Changing a minibinder against ribosomal protein uS11

The target is small ribosomal subunit protein uS11 from a Berkelbacteria bacterium.

Target sequence: MAPTSSKKTKKHIKLPKARVYIHTSFNNTIITITDLNGNAYGFASAGTCGYKGTRKATPYAATVTANAIIDKLKNFGTNEIEIYISGVGVGRDTALRAFANSGLTIAAIKDRTPIAFNGPRPKKPRRV

Starting binder sequence: QYLFVERIRVGGRRYRLRVDNPSSSRELRRRIRRIVRRNSGDLAAFFVDIMELARSSGQRFVFRRLPQ

Predicted structure:
């Protein structure tokens, strides 16, 4: 297929501060852009970047996915991001490195991996 | 329930690290300082190593950039 790069009409989207949700698993990397209220502005995954099967679980696929998000953020005029990262997988470190090296200011990083701190409340022991 | 707070300088930037219910505040501080020393001037390497510590220890880390 011949190159079909169509220049795209830009939108009036300005997002100077954004949140970036990085979800890594053993099978995939998915990264979502939101505003500070959590409204979605875009996403990318290893699959949307053209990877299939086990190749989605590679560090390279995670790098391409992260760079796709960085490009979107720069197109939105983003200066500053808050990173929310969760999950385990080979792409976790690679995605973090890509964002840290992107030139975007990282205002915060939060690990959203589930923990048991406030989940179990033993005030209801039902032992007989 | 305990709260751990540490101020960290890396890559010419300052951060406030918060960890809720750390397993050992002294051990956590020791490992954080080692990671800071190992990665001074390299913000990307610092975040990779420090978030690996969070993952391997099962502890939730929250970083916020400090002014200046």
């Amino acid at each position: 297929m011949a190159p079909t790069s169509s220049k795209k009409t830009k939108k009036h989207i300005k997002l100077p501060k954004a949140r970036v949700y990085i979800h890594t698993s053993f099978n995939n990397t998915i990264i979502t852009i939101t505003d500070l209220n959590g409204n979605a502005y875009g996403f990318a995954s290893a699959g949307t970047c053209g990877y299939k099967g086990t190749r989605k679980a590679t560090p390279y696929a995670a790098t391409v996915t992260a760079n796709a998000i960085i490009d979107k953020l720069k197109n939105f005029g983003t200066n500053e991001i808050e990173i929310y990262i969760s999950g385990v997988g080979v792409g976790r470190d690679t995605a973090l490195r890509a964002f840290a090296n992107s030139g975007l200011t990282i205002a915060a990083i939060k690990d959203r991996t589930p923990i048991a701190f406030n989940g179990p409340r033993p005030k209801k022991p039902r032992r007989v | 329930q305990y709260l751990f707070v540490e101020r960290i300088r890396v890559g010419g930037r300052r951060y406030r690290l918060r960890v809720d219910n750390p397993s050992s505040s002294r051990e956590l501080r020791r490992r954080i300082r080692r990671i800071v020393r190992r990665n001074s001037g390299d913000l990307a390497a610092f975040f990779v190593d420090i978030m690996e510590l969070a993952r391997s220890s099962g502890q939730r880390f929250v970083f916020r950039r400090l002014p200046q």

Every complex we look at is a computed model, and every binding outcome is a prediction drawn from such models, not a measurement.

1. The A44→D, A45→D mutant probably binds far less strongly than the starting binder, which is our template, meaning the best design so far. In the binder's second helix, A44 rests against target R97 and A45 just grazes it. With two aspartates there, the model finds no reliable placement for the binder. We might expect acids to suit an arginine, but the cost of stripping water from them may outweigh that attraction.

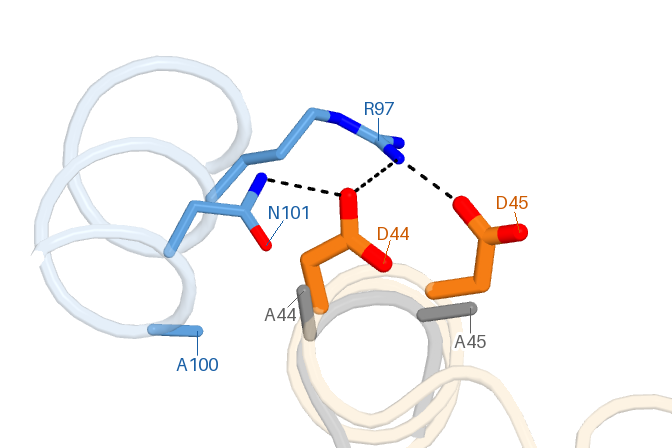
A44→D and A45→D beside target R97, A100 and N101, with old side chains in gray, new ones in orange and target residues in blue. The close-ups each come from a single predicted structure, whose polar contacts are dashed; the description keeps to bonds found in a majority of the models.

2. What happens to predicted binding with R60→I and V62→S is that it stays about level, so we keep the template. Binder R60, in a loop, hydrogen-bonds to the backbone of target D111, which isoleucine only brushes. On the binder's third strand, serine lies against target K110 just as valine does. Binder Y15 also loses its hydrogen bond to the backbone of target I106, so neither bond seems essential.

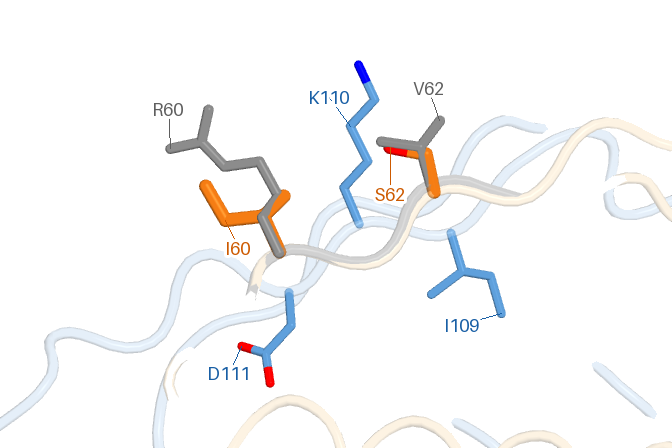
R60→I and V62→S near target I109, K110 and D111, with the old binder laid onto the new pose.

3. Carrying V62→L and F63→I, the binder is expected to attach more firmly, and this mutant becomes the template. Both strand positions keep their roles: 62 leans on target K110, and 63 pairs backbone to backbone with target I109. The gains come in the binder's helix, where F47 reaches target A100, M51 reaches target I85, and E52 forms a salt bridge with target R92. Binder Y15 and R60 lose their hydrogen bonds. Perhaps the reshaped strand lets the helix settle better, though we cannot credit either change alone.

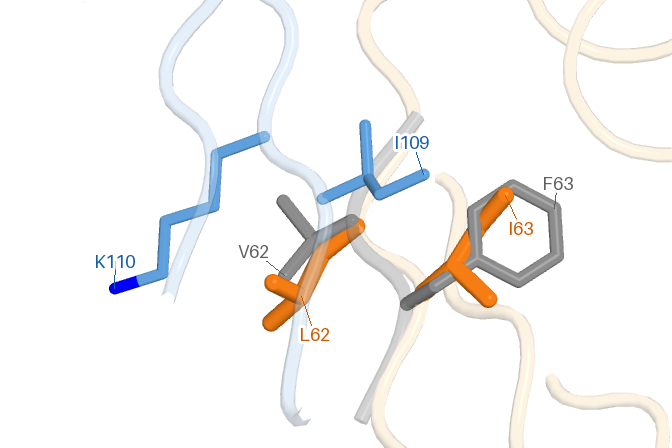
V62→L and F63→I with target I109 and K110.

4. With A44→Q and V48→E in place, the modelled binder appears to fall far short of the template. In the template's helix, A44 touches target R97, and V48 has been part of the same face from the start, against target D93 and R97. The mutant has no dependable docking position. Glutamine may crowd the site, while glutamate probably brings an unwelcome negative charge toward target D93.

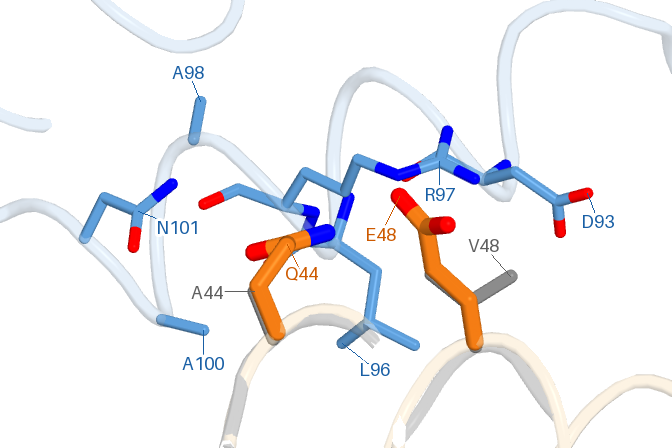
A44→Q and V48→E laid onto the earlier design's pose, near target D93, L96, R97 and A100.

5. The predicted effect of E52→Q and R60→L on binding, judged against the template, is a reduction. Binder E52 bridges to target R92 but also sits near the like charge of target D93. Glutamine gives up the bridge and instead touches and hydrogen-bonds to D93. In the binder's loop, leucine loses arginine's contact with target I115, and binder M51 slips off target I85. Removing a repulsion apparently does not pay for these losses.

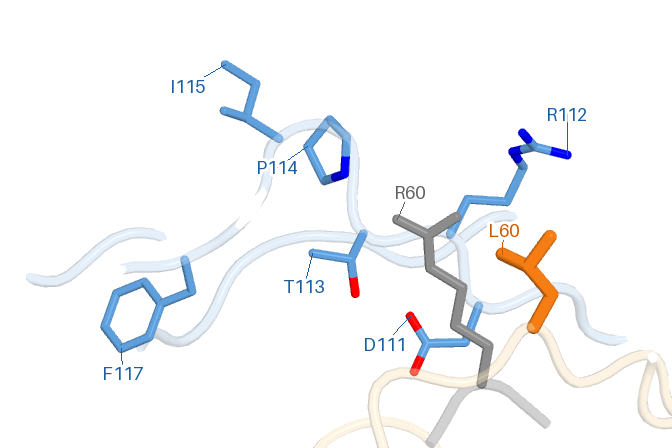
R60→L beside target D111, R112 and I115.

6. The mutant with A44→F and Q59→W is predicted to bind much less tightly than the template. Binder A44 lies against target R97, whereas Q59, in the binder's loop, scarcely meets target D111. With the two aromatic rings, no convincing complex emerges. Position 44 may have little room to spare, which would also fit the aspartate and glutamine results, but each comes with a second change.

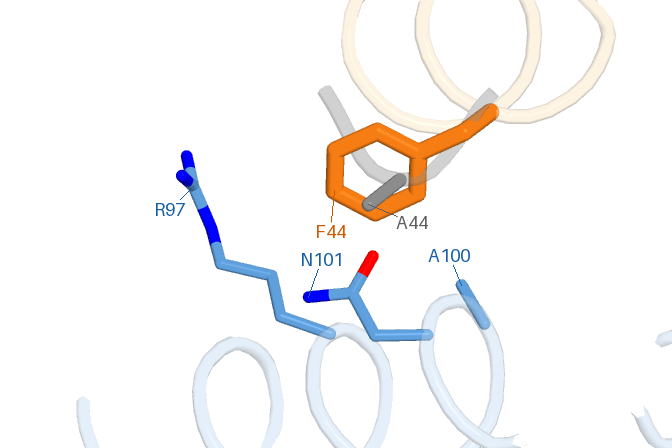
A44→F with target R97, A100 and N101.

7. The R64→W, R65→Y mutant probably binds far less strongly. Locally, the binder's third strand looks intact: tryptophan makes fuller contact with target A108, and tyrosine keeps arginine's contacts with target T105 and A107, backbone hydrogen bond included. Farther away, binder F47 leaves target L96 and A100, and binder M51 leaves target I85. A reasonable inference is that bulky rings on the strand disturb the seating of the helix.

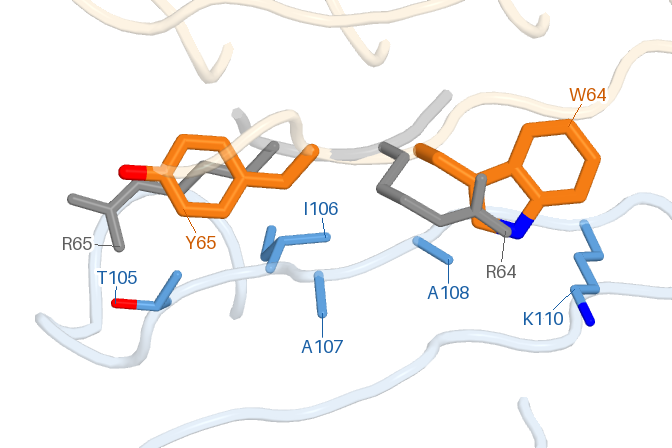
R64→W and R65→Y along target T105, I106, A107 and A108.

8. With F47→L and R64→V, predicted binding stays put, and so does the template. In the binder's helix, F47 spans a hydrophobic patch made of target L96, A100, I106 and I109, while leucine holds only I109. Binder position 64 skims target A107 and A108 with either residue. The contacts do not explain why so little is lost, but a smaller nonpolar side chain at 47 seems tolerable in this pairing.

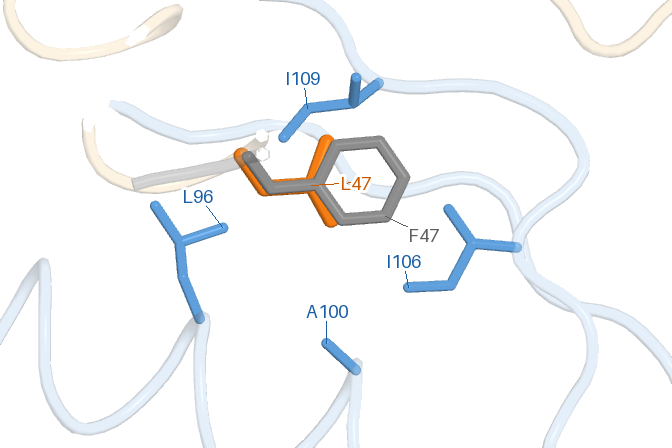
F47→L among target L96, A100, I106 and I109.

9. Carrying M51→L and R60→W, the binder is expected to attach much less firmly. From the helix, binder M51 reaches target I85, L96, I109 and D111, and leucine retains only L96 and I109. The binder's loop tryptophan makes only glancing contacts where arginine rests on target I115. Methionine's long, flexible chain may reach places that branched leucine cannot, although the tryptophan could share the blame.

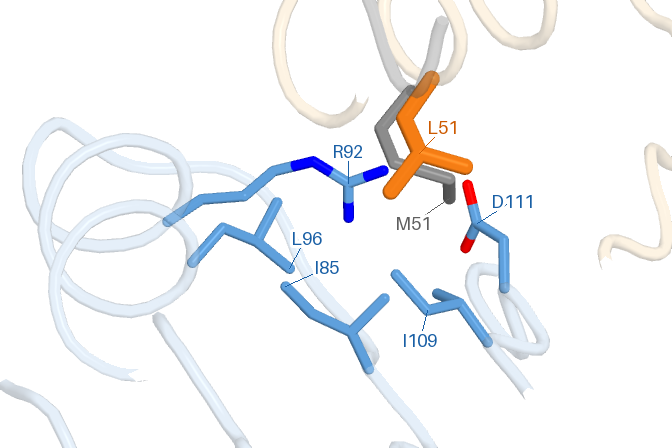
M51→L among target I85, L96, I109 and D111.

10. With M51→W and R55→D in place, the binder appears to underperform the template badly in the prediction. Both changes lie in the binder's helix, where M51 fits among target I85, L96 and I109, and R55 sits near the like charge of target R92. An acid at 55 looks attractive on paper, yet the mutant cannot be placed with confidence. Tryptophan may simply be too large, and we cannot judge the aspartate separately.

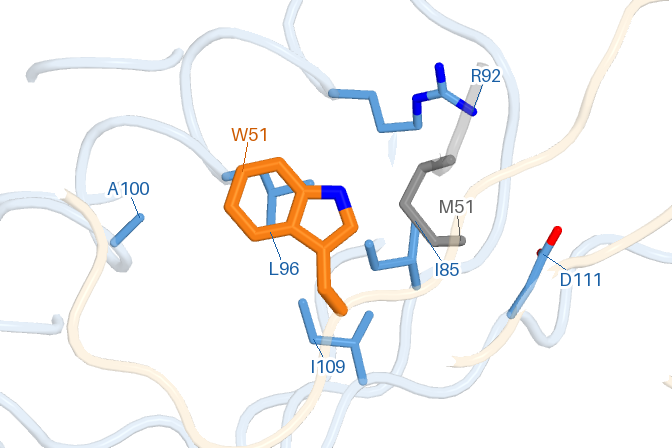
M51→W laid onto the earlier design's pose, with target I85, R92, L96 and I109.

11. The computed effect of A44→E and R60→M on binding is a large reduction. Binder position 44 moves from target R97 to A100 and N101, and loop position 60 trades target I115 for R112. Meanwhile binder F47 loses target L96 and A100, and binder M51 loses target I85. This suggests a displaced helix, again consistent with a need for something small at 44.

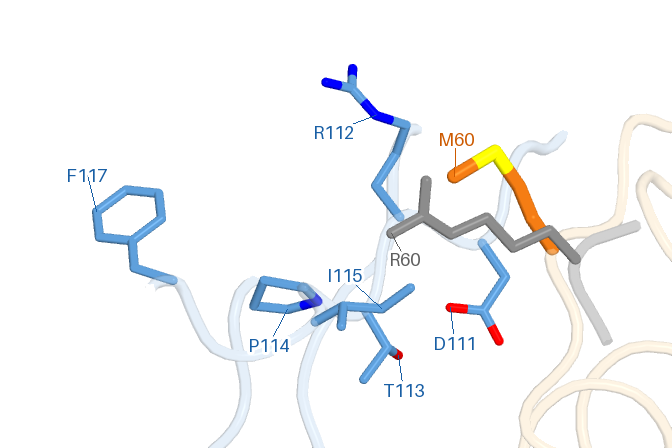
R60→M near target D111, R112 and I115.

12. The mutant with F47→E and I63→V is modelled as binding far less tightly than the template. Binder F47 covers the patch around target L96 and I109, and binder I63 pairs with the backbone of I109. The mutant yields no trustworthy arrangement. Burying a charge among nonpolar side chains is the likelier problem, since valine generally suits a strand and can offer the same backbone bond.

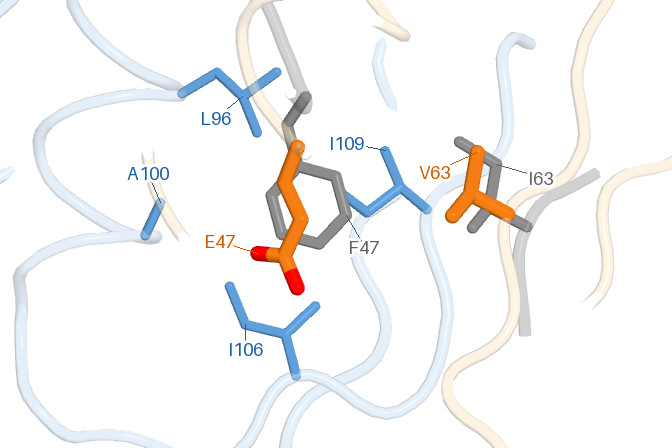
F47→E and I63→V with target L96, A100, I106 and I109.

13. The Y15→T, Q59→S mutant probably binds much less strongly. Y15, on the binder's second strand, only grazes target I106, and loop residue Q59 only grazes target D111. Neither replacement keeps a steady contact. Binder I63 gains contact with target I109, but binder F47, M51 and R65 lose target L96, I109 and T105, respectively. Residues at the margin may help hold the binder in shape, as their own contacts hardly explain so large a drop.

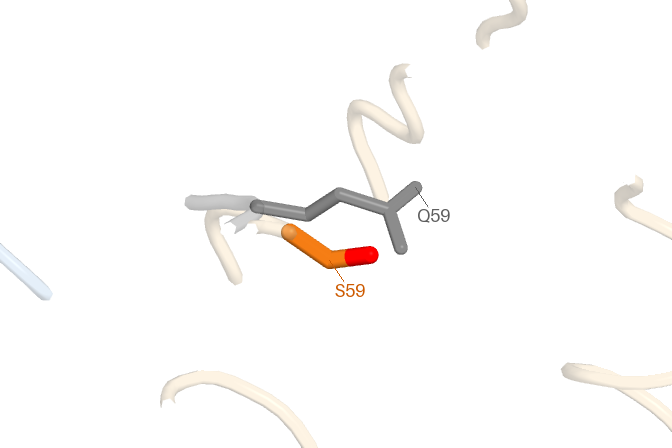
Q59→S, with no target residue close enough to be drawn.

14. What happens to predicted binding with E52→R and I63→L is that it goes up, and this mutant becomes the template. Reversing the charge at binder position 52 exchanges the salt bridge to target R92 for one to target D93, turning a repelling neighbor into a partner. Leucine at binder position 63 keeps the backbone bond to target I109 and now nestles against that residue too. Either gain could outweigh the losses, as binder A44 leaves target R97 and binder M51 leaves target I85 and D111.

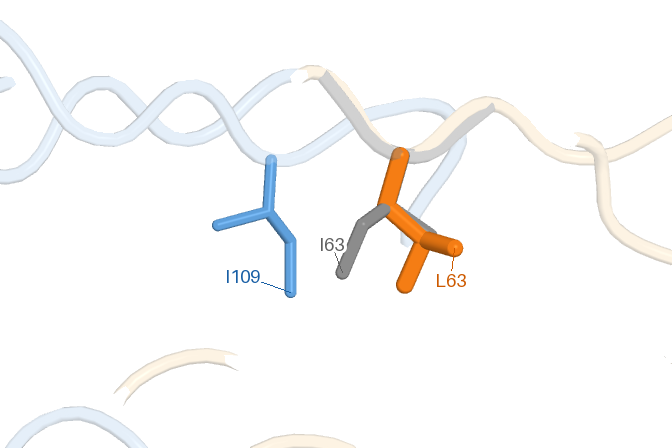
I63→L beside target I109.

15. Carrying M51→L and R60→Q, the binder is expected to attach less firmly. Leucine keeps methionine's contacts with target L96 and I109, but the backbone hydrogen bond to target R92 disappears. Glutamine takes the binder's loop charge away from target R112 and touches target I115. Binder A44 regains target R97, while binder R52 fits less closely against target D93. Both mutants containing L51 fare worse, which hints that leucine's shape is a poorer match here.

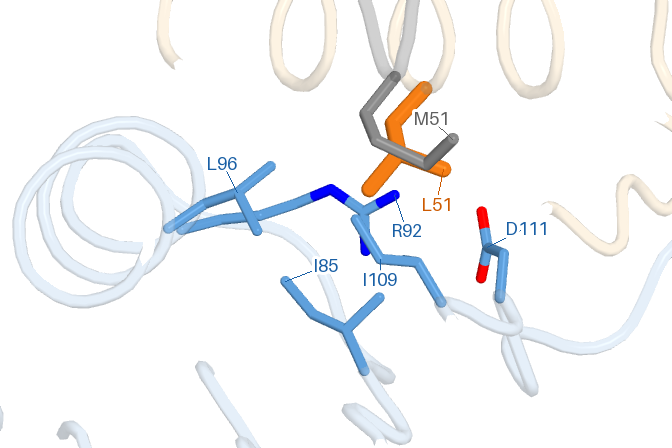
M51→L with target I85, R92, L96 and I109.

16. With M51→F and F61→M in place, the modelled binder appears to match the template, which we retain. Phenylalanine keeps the backbone bond to target R92 and the contact with I109, exchanging target L96 for I85 and D111. Binder A44 again meets target R97. On the binder's strand, methionine preserves the backbone pairing with target D111. So a flat, nonpolar ring seems acceptable at 51, and position 61 may contribute mostly through its backbone.

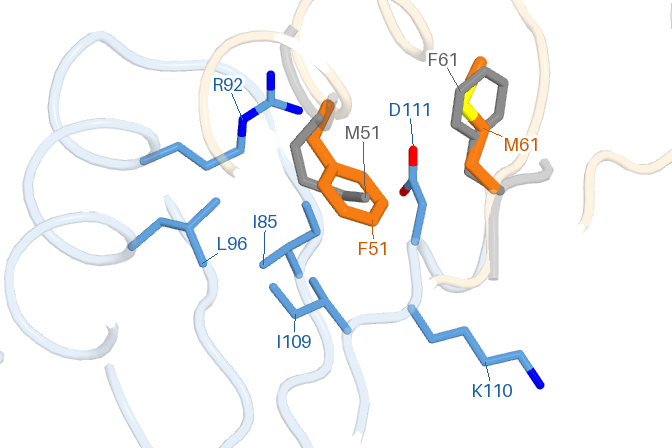
M51→F and F61→M among target I85, R92, I109 and D111.

17. The predicted effect of M51→R and R64→M on binding, judged against the template, is a large reduction. Arginine at binder position 51 forms a salt bridge with target D111, but it abandons target L96 and I109 and presses against the positive charge of target R92. Binder position 64 remains marginal, and binder F61 gains contact with target D111. A salt bridge seems poor compensation for lost hydrophobic contact and a new repulsion.

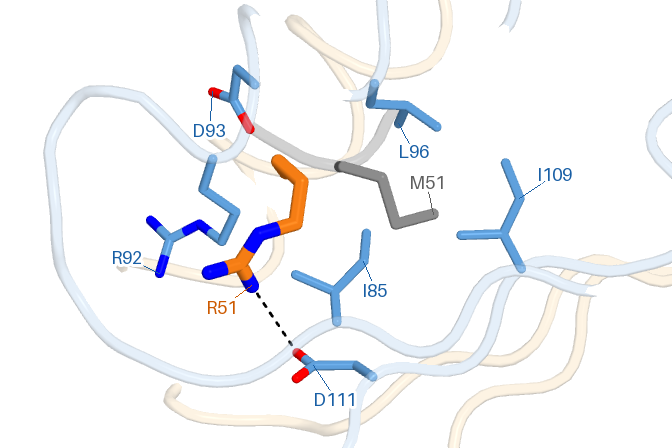
M51→R among target R92, L96, I109 and D111.

18. The mutant with V48→D and R60→W is predicted to bind far less tightly than the template. Binder V48 is tucked against target D93, L96 and R97, and binder R60 lies near target R112. The model cannot settle on a position for the mutant. As with glutamate at 48, an acid probably suffers from partial burial next to target D93, although tryptophan at 60 has also appeared in another large drop.

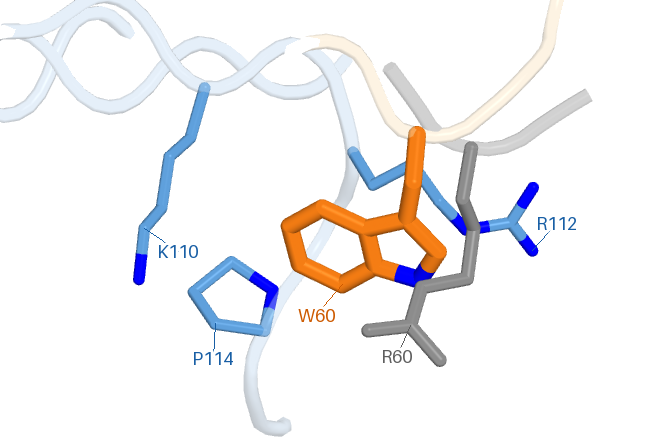
R60→W near target K110, R112 and P114.

19. The F61→I, R65→P mutant probably binds much less strongly. Binder R65 makes a salt bridge with target E80 and a backbone hydrogen bond with target A107. Proline touches target I106 and A107 but makes neither bond. Along the same strand, isoleucine loses the backbone pairing with target D111 and binder L62 leaves target K110, while binder M51 loses its bond to target R92. Proline has no backbone NH and restricts the chain's shape, so it plausibly unzips the pairing, though isoleucine may contribute.

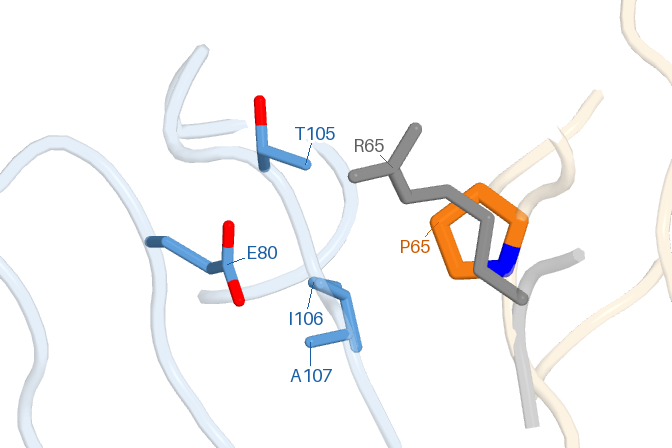
R65→P with target E80, T105, I106 and A107.

The best design overall is mutant 14, which carries E52→R, V62→L and F63→L relative to the start. It is predicted to bind far better than the starting binder, and its interface is modelled with moderate confidence.

Final binder sequence: QYLFVERIRVGGRRYRLRVDNPSSSRELRRRIRRIVRRNSGDLAAFFVDIMRLARSSGQRFLLRRLPQ

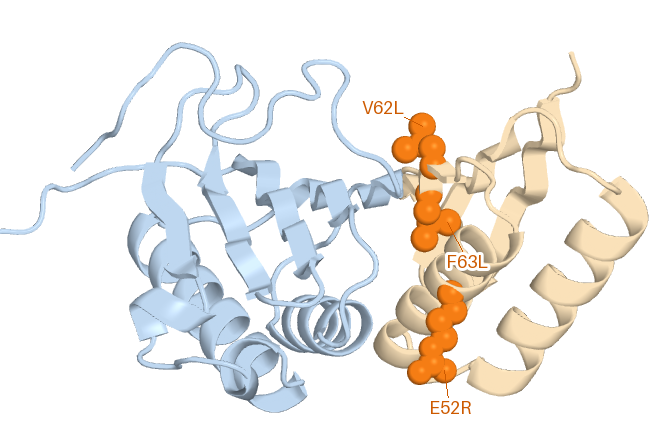
The whole final complex, with the target in pale blue, the binder in pale orange and side chains that differ from the start as orange spheres.

So what does this target want? The predictions favor a strand and a helix working together. Binder positions 61, 63 and 65 pair through their backbones with target D111, I109 and A107. Leucines at 62 and 63 lie against target K110 and I109, and arginine at 65 reaches target E80. On the binder's helix, the favored residues are a nonpolar phenylalanine or leucine at 47, valine at 48, and methionine or phenylalanine at 51, together covering the patch around target L96 and I109. Beside them, arginine at 52 complements target D93.

The predictions argue against charges at binder positions 47, 48 and 51, leucine or tryptophan at 51, and larger replacements for alanine at 44. They also discourage proline in the pairing strand, large rings at both 64 and 65, and trimming Y15 and Q59 together. Because the changes come in pairs, each single-position preference remains an inference.